# Tuning a minibinder against a YbjN protein

The target is a YbjN domain-containing protein from Thermomonas sp.

Target sequence: MHVTRLAIAAFLALAAPCASAADPALEALLKAADIPFEVDDDGDYKVVYEWSKDKRSQLVYISGTPEELDGVKLYEIFSPAKVIDDATIDPALARRLLGDNAKYKFGAWELAGKNLYFGGKIPVGISAAHFETLVDVIAGTADDMEHELTPGKDDL

Starting binder: MSLDEINDEIFELTNQMWLVMLRIFALEEEGDPDNEEIIDSLNAEYEDLKEQLYEAFAEKRALQ

A model of the two together, with the target as the first chain:
Amino acid sequence: MHVTRLAIAAFLALAAPCASAADPALEALLKAADIPFEVDDDGDYKVVYEWSKDKRSQLVYISGTPEELDGVKLYEIFSPAKVIDDATIDPALARRLLGDNAKYKFGAWELAGKNLYFGGKIPVGISAAHFETLVDVIAGTADDMEHELTPGKDDL
Amino acid sequence: MSLDEINDEIFELTNQMWLVMLRIFALEEEGDPDNEEIIDSLNAEYEDLKEQLYEAFAEKRALQ
């Protein structure tokens, strides 16, 4: 039995394709994975996942400037879970996030300013099926944490 | 299964699935047609891990 969230990546990206692709390989991959997207002014890709049964949504960002490591380009993908003030981060939460990070081989919790993100890096050339699954994991992991930290709300 | 046990299972399945994907990626980058049978076996393992992972996610949401 295949257990799949009813997730609809339904978004405005269909309405406003970029006149020139910021990263043609990434756009081809997103299209092959059936992931609608929007390119922002900074050249980053924005995807909105929607779980219509739950009336939840989750933002996913993909950097338009892939990293390169020893000839391999890496997409950086991240999804926000919560806005946190660094001066007031709950020590129990911080300890948990650090402990969880030690367990992940794919992905990590990160603070970017006051934004808590779950992020991962995916090699260019990975199949569309694997790419879609990893984006699902990133979005789902961030959404689960958001739900745990702010029950009954979907602020991000 | 407790929430702690489900969380541990999700960590383990995600990590295993990721490592299988990396093995497939590395073999595909080699481009050796002799690797097709191994890649097919790894893809079957990936699909099994993905199914288990999505079931674990669903179980976790049911507890929350």

All structures and outcomes here are computed predictions, with no binding measured.

## The middle of the interface

Consider F11I, N43D and Y46F. On the binder's first helix, Phe11 rests against target Asp100, Lys103 and Tyr104. On its second, Asn43 grazes target His130, while Tyr46 touches it and hydrogen-bonds to target Thr133. Do these changes raise, lower or preserve binding?

Prediction: They raise it, and all carry forward. Ile11 and Phe46 keep the same neighbours, minus the Thr133 hydrogen bond. Asp43 gains one to His130, which may contribute.

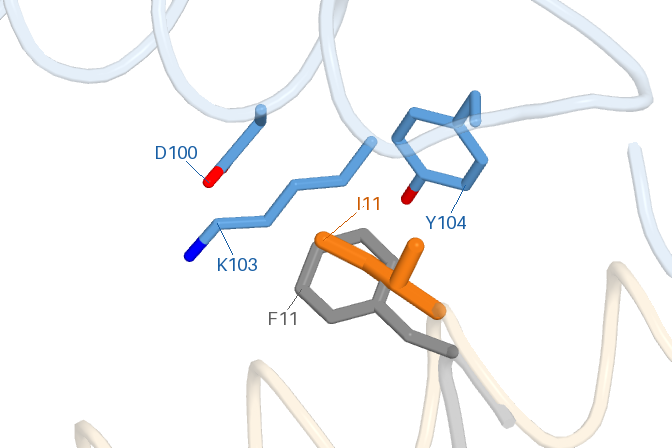
F11I beside target Asp100, Lys103 and Tyr104, with the old side chain gray, the new orange and the target blue. Dashes in these pictures mark polar contacts in a single prediction; a bond that most other predictions lack is treated as absent in the text.

## The aromatic contacts at either end

Binder Phe25 covers target loop residues Pro123, Gly125 and Ile126, while Phe57 lies against target Gly140, Thr141 and Asp144. Is binding preserved, improved or reduced following F25S and F57L?

Prediction: Reduced. Ser25 only brushes Ile126, and Leu57 retains just Asp144. The smaller side chains probably bury less surface.

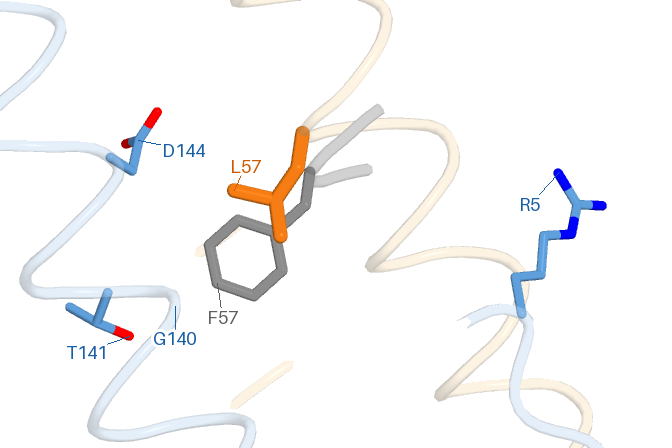
F57L beside target Gly140, Thr141 and Asp144.

Binder Leu19 touches target Lys105, and Phe46 meets target His130 and Thr133. What's the binding outcome of L19N and F46D, with F25Y and F57I at the two end patches?

Prediction: A large reduction. Asp46 hydrogen-bonds to Thr133 but leaves His130, Tyr25 keeps only target Gly125, and Asn19 and Ile57 make little contact. Widespread loss of nonpolar packing is the likely cost.

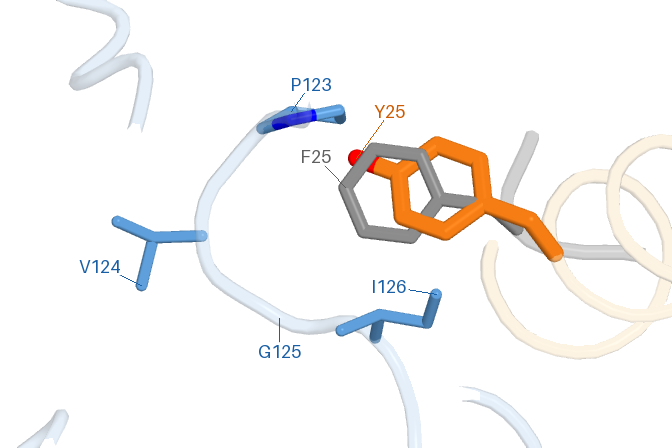
F25Y beside the target loop from Pro123 to Ile126.

## Along the target's Val137 helix

Binder Thr14 contacts target Tyr104 and Phe106, and Tyr54 hydrogen-bonds to target Asp136. Are T14I and Y54L positive, negative or null for affinity?

Prediction: Positive, most likely, and both are kept. Ile14 spans target Phe106 and Val137, while Leu54 gives up the hydrogen bond. Isoleucine plausibly suits this greasy patch better than polar threonine, though neither change is tested alone.

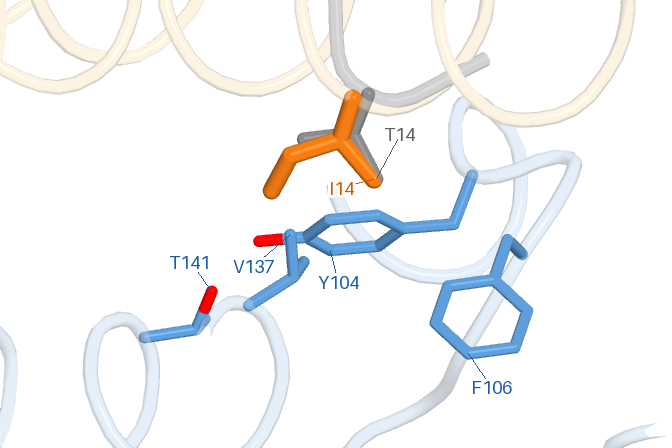
T14I beside target Tyr104, Phe106 and Val137.

Binder Met17 now touches target Val137, Phe25 meets target Gly125 and Ile126, and Glu51 has no steady partner. Binder Arg61 pairs with target Asp143 and touches His147. Should the M17F, F25M, E51I and R61I variant bind worse than the best design so far?

Prediction: Yes, far worse. The binder cannot be placed reliably, so no contacts are available to explain why.

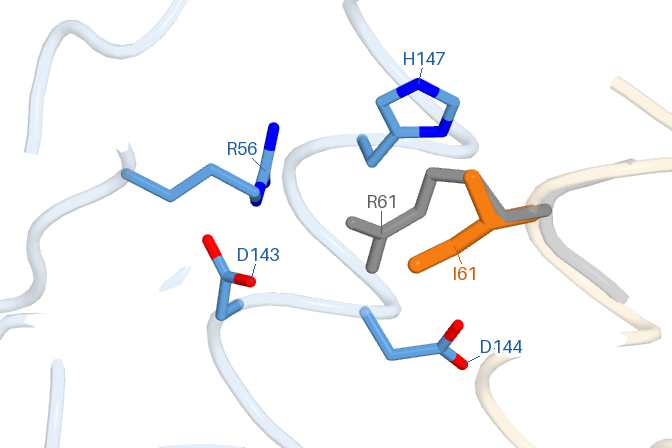
R61I overlaid on the earlier pose, near target Arg56, Asp143 and His147.

Consider M21N, K50T and R61L. Binder Met21 sits against target Ile126 and His130, Lys50 against target Thr133, and Arg61 pairs with target Asp143. Does binding rise, fall or hold?

Prediction: It falls sharply, and no convincing complex emerges. Polar asparagine may suit Met21's largely nonpolar site poorly, but the other changes could share the blame.

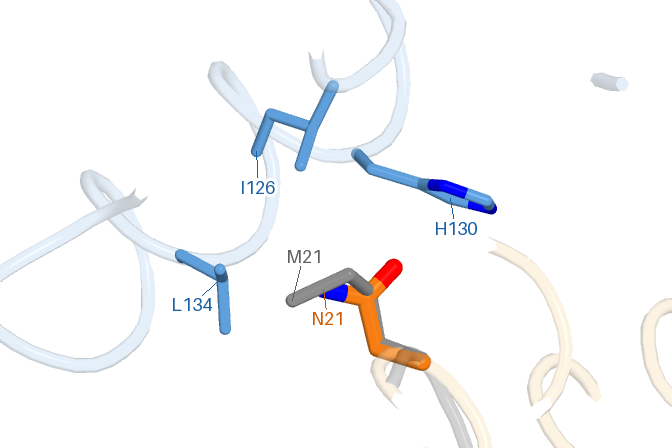
M21N overlaid on the earlier pose, near target Ile126, His130 and Leu134.

## The charged rim

Binder Asn7 skims target Arg96 and Glu148, and Leu19 leans on target Lys105. Is binding preserved, improved or reduced following N7R and L19E?

Prediction: Preserved, and neither is adopted. Arg7 forms a salt bridge with Glu148, as does Glu19 with Lys105. Competition from water, and Arg7's closeness to positive Arg96, may offset the gains.

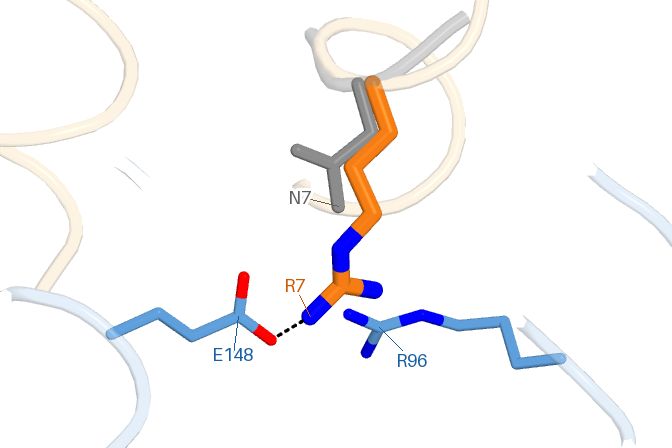
N7R beside target Arg96 and Glu148.

Binder Leu53 and Leu54 scarcely reach target Val137 and Thr4, respectively. What's the binding outcome of L53H and L54R?

Prediction: No meaningful shift, so the leucines stay. His53 grazes target Asp136 and Val137, and Arg54 finds no lasting partner, suggesting both positions are peripheral.

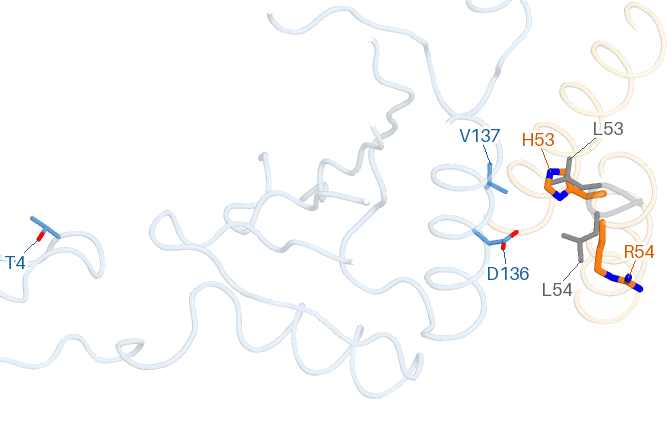
L53H and L54R with target Thr4, Asp136 and Val137.

Binder Asp8 pairs with target Lys103, which Ile11 also touches. Binder Phe57 and Arg61 contact the target helix from Gly140 to His147. Are D8E, I11R, F57K and R61N positive, negative or null for affinity?

Prediction: Negative, most likely. Arg11 gains a salt bridge to target Asp100 but sits near positive Lys103. The other new residues lose steady contact, which probably outweighs that bridge.

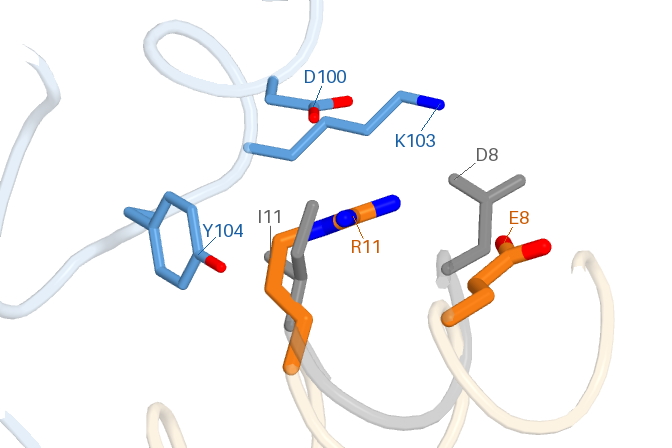
I11R and D8E beside target Asp100, Lys103 and Tyr104.

Binder Asn7 skims the rim, Phe25 covers the target's Ile126 loop, Lys50 touches target Thr133, and Lys60 pairs with target Asp144 and Glu148. Should N7S, F25L, K50R and K60M weaken binding?

Prediction: Yes, it weakens. Arg50 gains a salt bridge to target Asp136, but Ser7 disengages, Leu25 touches only Ile126, and neutral Met60 cannot form salt bridges. Those losses apparently dominate.

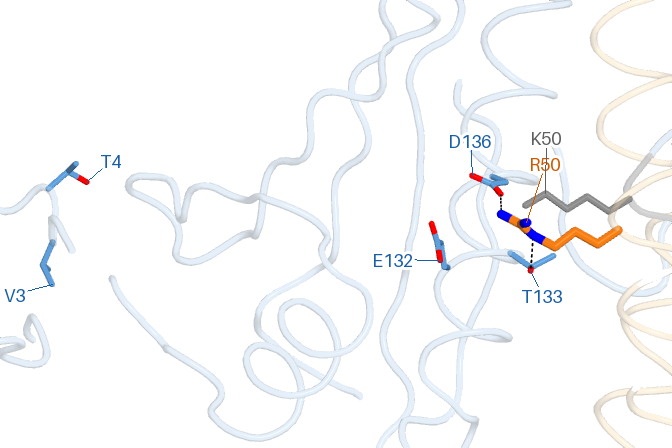
K50R beside target Glu132, Thr133 and Asp136.

## Around the target's Lys105 loop

Consider I11W, W18R and L54S. Binder Trp18 hydrogen-bonds to the target's Lys105 backbone and nestles against its Phe106, Pro123 and Leu134. Binder Ile11 sits by target Tyr104, while Leu54 makes little contact. Do the changes raise, lower or preserve binding?

Prediction: They lower it greatly, leaving the binder's placement uncertain. A charge in Trp18's hydrophobic site is a plausible cause, though bulky Trp11 could also interfere.

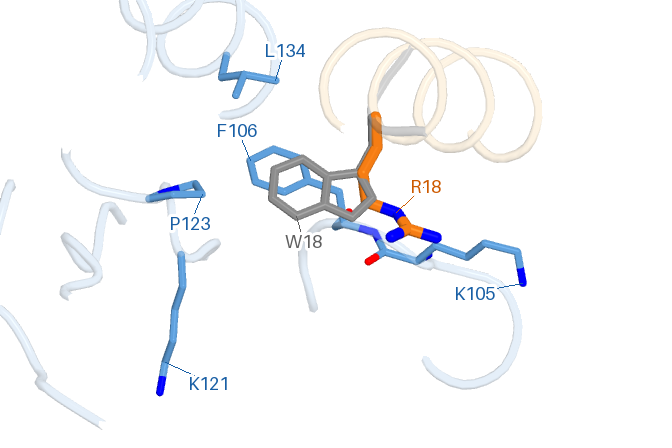
W18R overlaid on the earlier pose, near target Lys105, Phe106, Pro123 and Leu134.

Binder Asn7 grazes target Arg96 and Glu148, Leu19 meets target Lys105, and Phe57 and Arg61 line the target's Gly140 to His147 stretch. Is binding preserved, improved or reduced following N7L, L19Y, F57L and R61V?

Prediction: Greatly reduced. With no trustworthy arrangement of the two proteins, the cause remains unresolved.

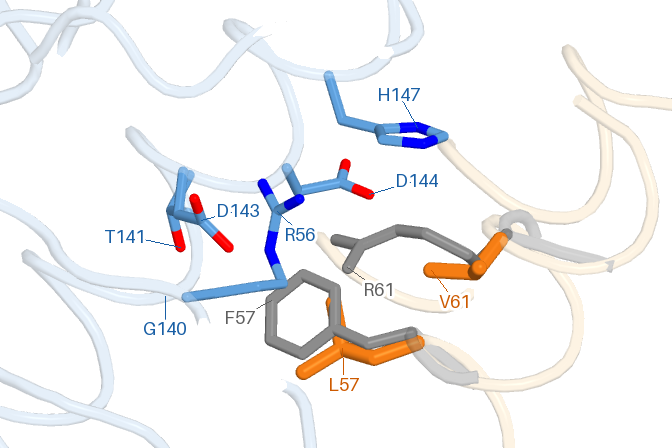
R61V and F57L overlaid on the earlier pose, near target Gly140, Asp143, Asp144 and His147.

Binder Asp8 pairs with target Lys103, and Ile11 touches target Asp100, Lys103 and Tyr104. What's the binding outcome of D8R and I11M?

Prediction: A reduction. Met11 keeps those neighbours, while Arg8 has no stable partner. The lost salt bridge is the likelier cause, consistent with the earlier Glu8 variant, which also lacks it.

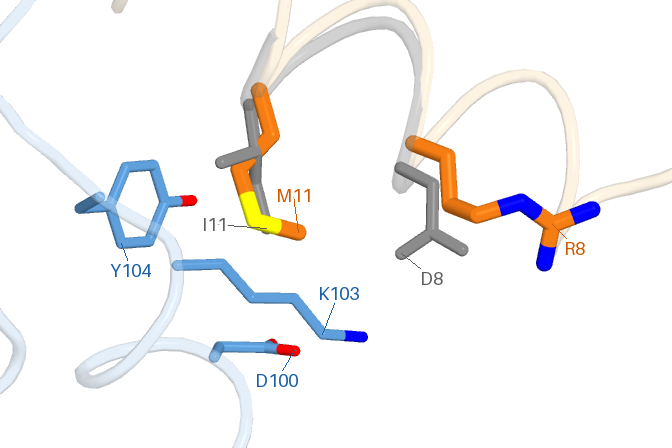
I11M and D8R beside target Asp100, Lys103 and Tyr104.

## From target His130 to the acidic patch

Binder Asn7 skims the rim, Met17 touches target Val137, Met21 meets target Ile126 and His130, and Phe57 lies over target Gly140. Are N7R, M17I, M21F and F57R positive, negative or null for affinity?

Prediction: Positive, most likely, and all carry forward. Phe21 adds target Pro123 and Leu134, and Ile17 makes little contact. Arg57 stays on Gly140 while forming a salt bridge and backbone hydrogen bond with target Asp136, and Arg7 pairs with target Glu148. Fuller packing and complementary charge may both help, but no change is isolated.

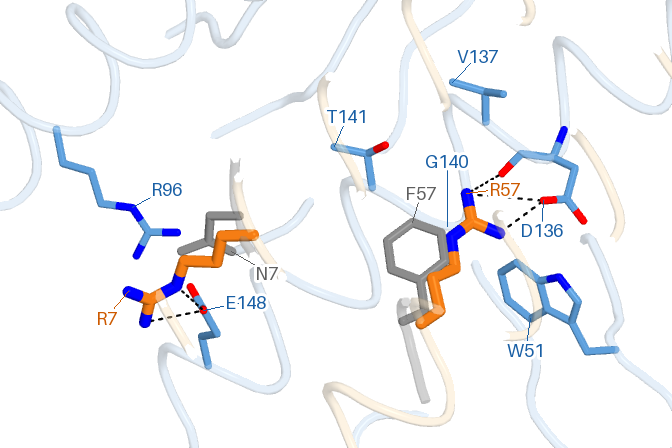
F57R and N7R with target Arg96, Asp136, Gly140 and Glu148.

Binder Ile24 touches target His130, Leu54 grazes target Asp136, and Lys50 and Arg61 pair with target Glu132 and Asp143, respectively. Should the I24S, K50H, L54N and R61K variant bind worse than the best design so far?

Prediction: No, about the same, and it is set aside. Ser24 loosens its contact and Lys61 loses the salt bridge, but His50 hydrogen-bonds to target Thr133 and Asp136, perhaps compensating.

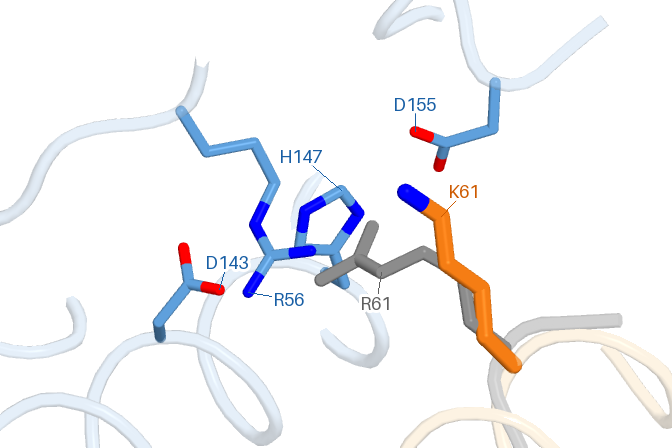
R61K beside target Arg56, Asp143 and His147.

Consider I14R, I17E, K60R and R61Q. Binder Ile14 sits among target Tyr104, Phe106 and Val137, Ile17 brushes target Thr133 and Leu134, and Lys60 and Arg61 pair with the acidic patch. Does binding rise, fall or hold?

Prediction: It falls steeply. The binder shifts, with Arg14 reaching target Asp144 and Glu17 lying near negative target Asp136. Charging the hydrophobic centre probably disrupts the fit.

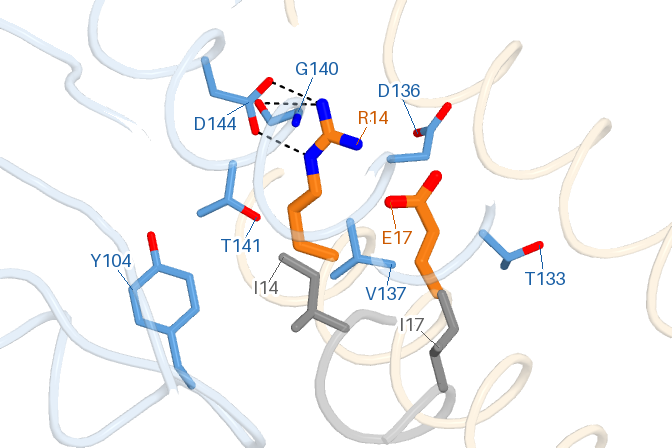
I14R and I17E with target Tyr104, Asp136, Val137 and Asp144.

Binder Ile14 fills that centre, Phe25 touches target Pro123 and Ile126, Asp43 hydrogen-bonds to target His130, and Arg57 pairs with target Asp136. Is binding preserved, improved or reduced following I14T, F25H, D43E and R57M?

Prediction: Reduced. Glu43 keeps the hydrogen bond, but Thr14 retains only target Val137, His25 hardly reaches Ile126, and Met57 loses Asp136. Thinner packing and the missing salt bridge may both matter.

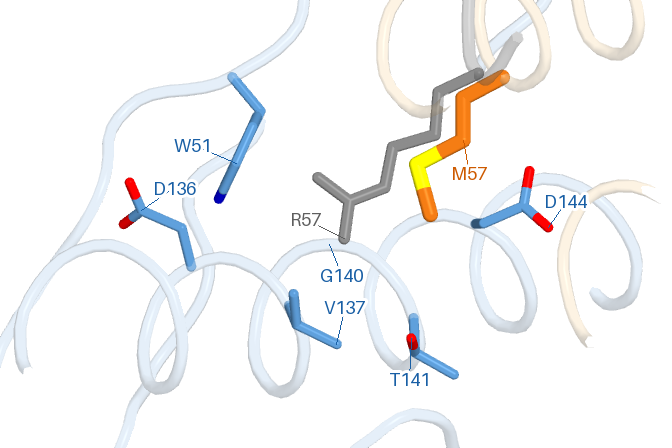
R57M beside target Asp136 and Gly140.

Binder Phe21 contacts target Pro123, Ile126, His130 and Leu134, Phe46 meets target His130 and Thr133, and Lys60 and Arg61 face the acidic patch. What's the binding outcome of F21L, F46W, K60R and R61Q?

Prediction: No meaningful shift, and none is kept. Leu21 loses the loop contacts and Gln61 disengages, while Arg60 still pairs with target Asp144. Trp46 adds target Ala129 and a hydrogen bond to Thr133, possibly balancing the losses.

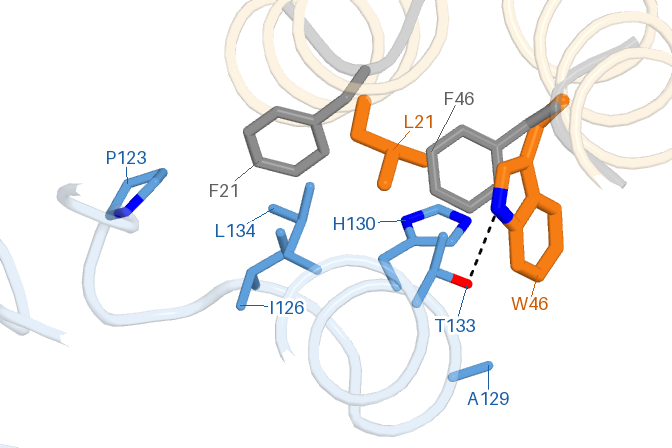
F21L and F46W with target Ile126, Ala129, His130 and Thr133.

## What this target wants

The best design overall carries N7R, F11I, T14I, M17I, M21F, N43D, Y46F, Y54L and F57R. It has a confidently modelled interface and is predicted to bind far better than the start.

Final binder: MSLDEIRDEIIELINQIWLVFLRIFALEEEGDPDNEEIIDSLDAEFEDLKEQLLEARAEKRALQ

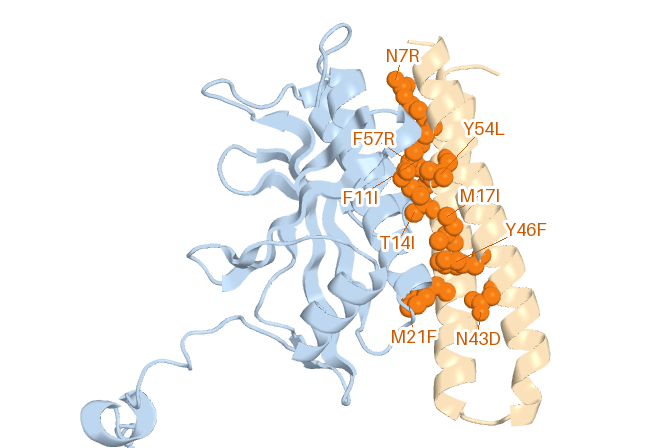
The final complex, with the target pale blue, the binder pale orange and changed side chains as orange spheres.

The predictions favor a hydrophobic stripe on the binder's first helix. Ile11, Ile14 and Trp18 cover the target's Tyr104 and Phe106 region, while Phe21 and Phe25 cover its Pro123 and Ile126. Binder Trp18 and the unvaried Asn15 also hydrogen-bond to the target backbone. On the second helix, an aromatic residue at 46 suits target His130 and Thr133.

Around this core, they favor binder Asp8 facing target Lys103, a hydrogen-bonding acid at 43 facing target His130, and Arg57 and Lys60 facing target Asp136, Asp144 and Glu148. Binder positions 53 and 54 look tolerant, and Arg61 is sometimes replaceable.

Variants with charge at binder positions 14 or 18, small polar residues at 21 or 25, or leucine or isoleucine at 57 all fare worse in the predictions. These are choices to avoid, though each is tested only alongside other changes.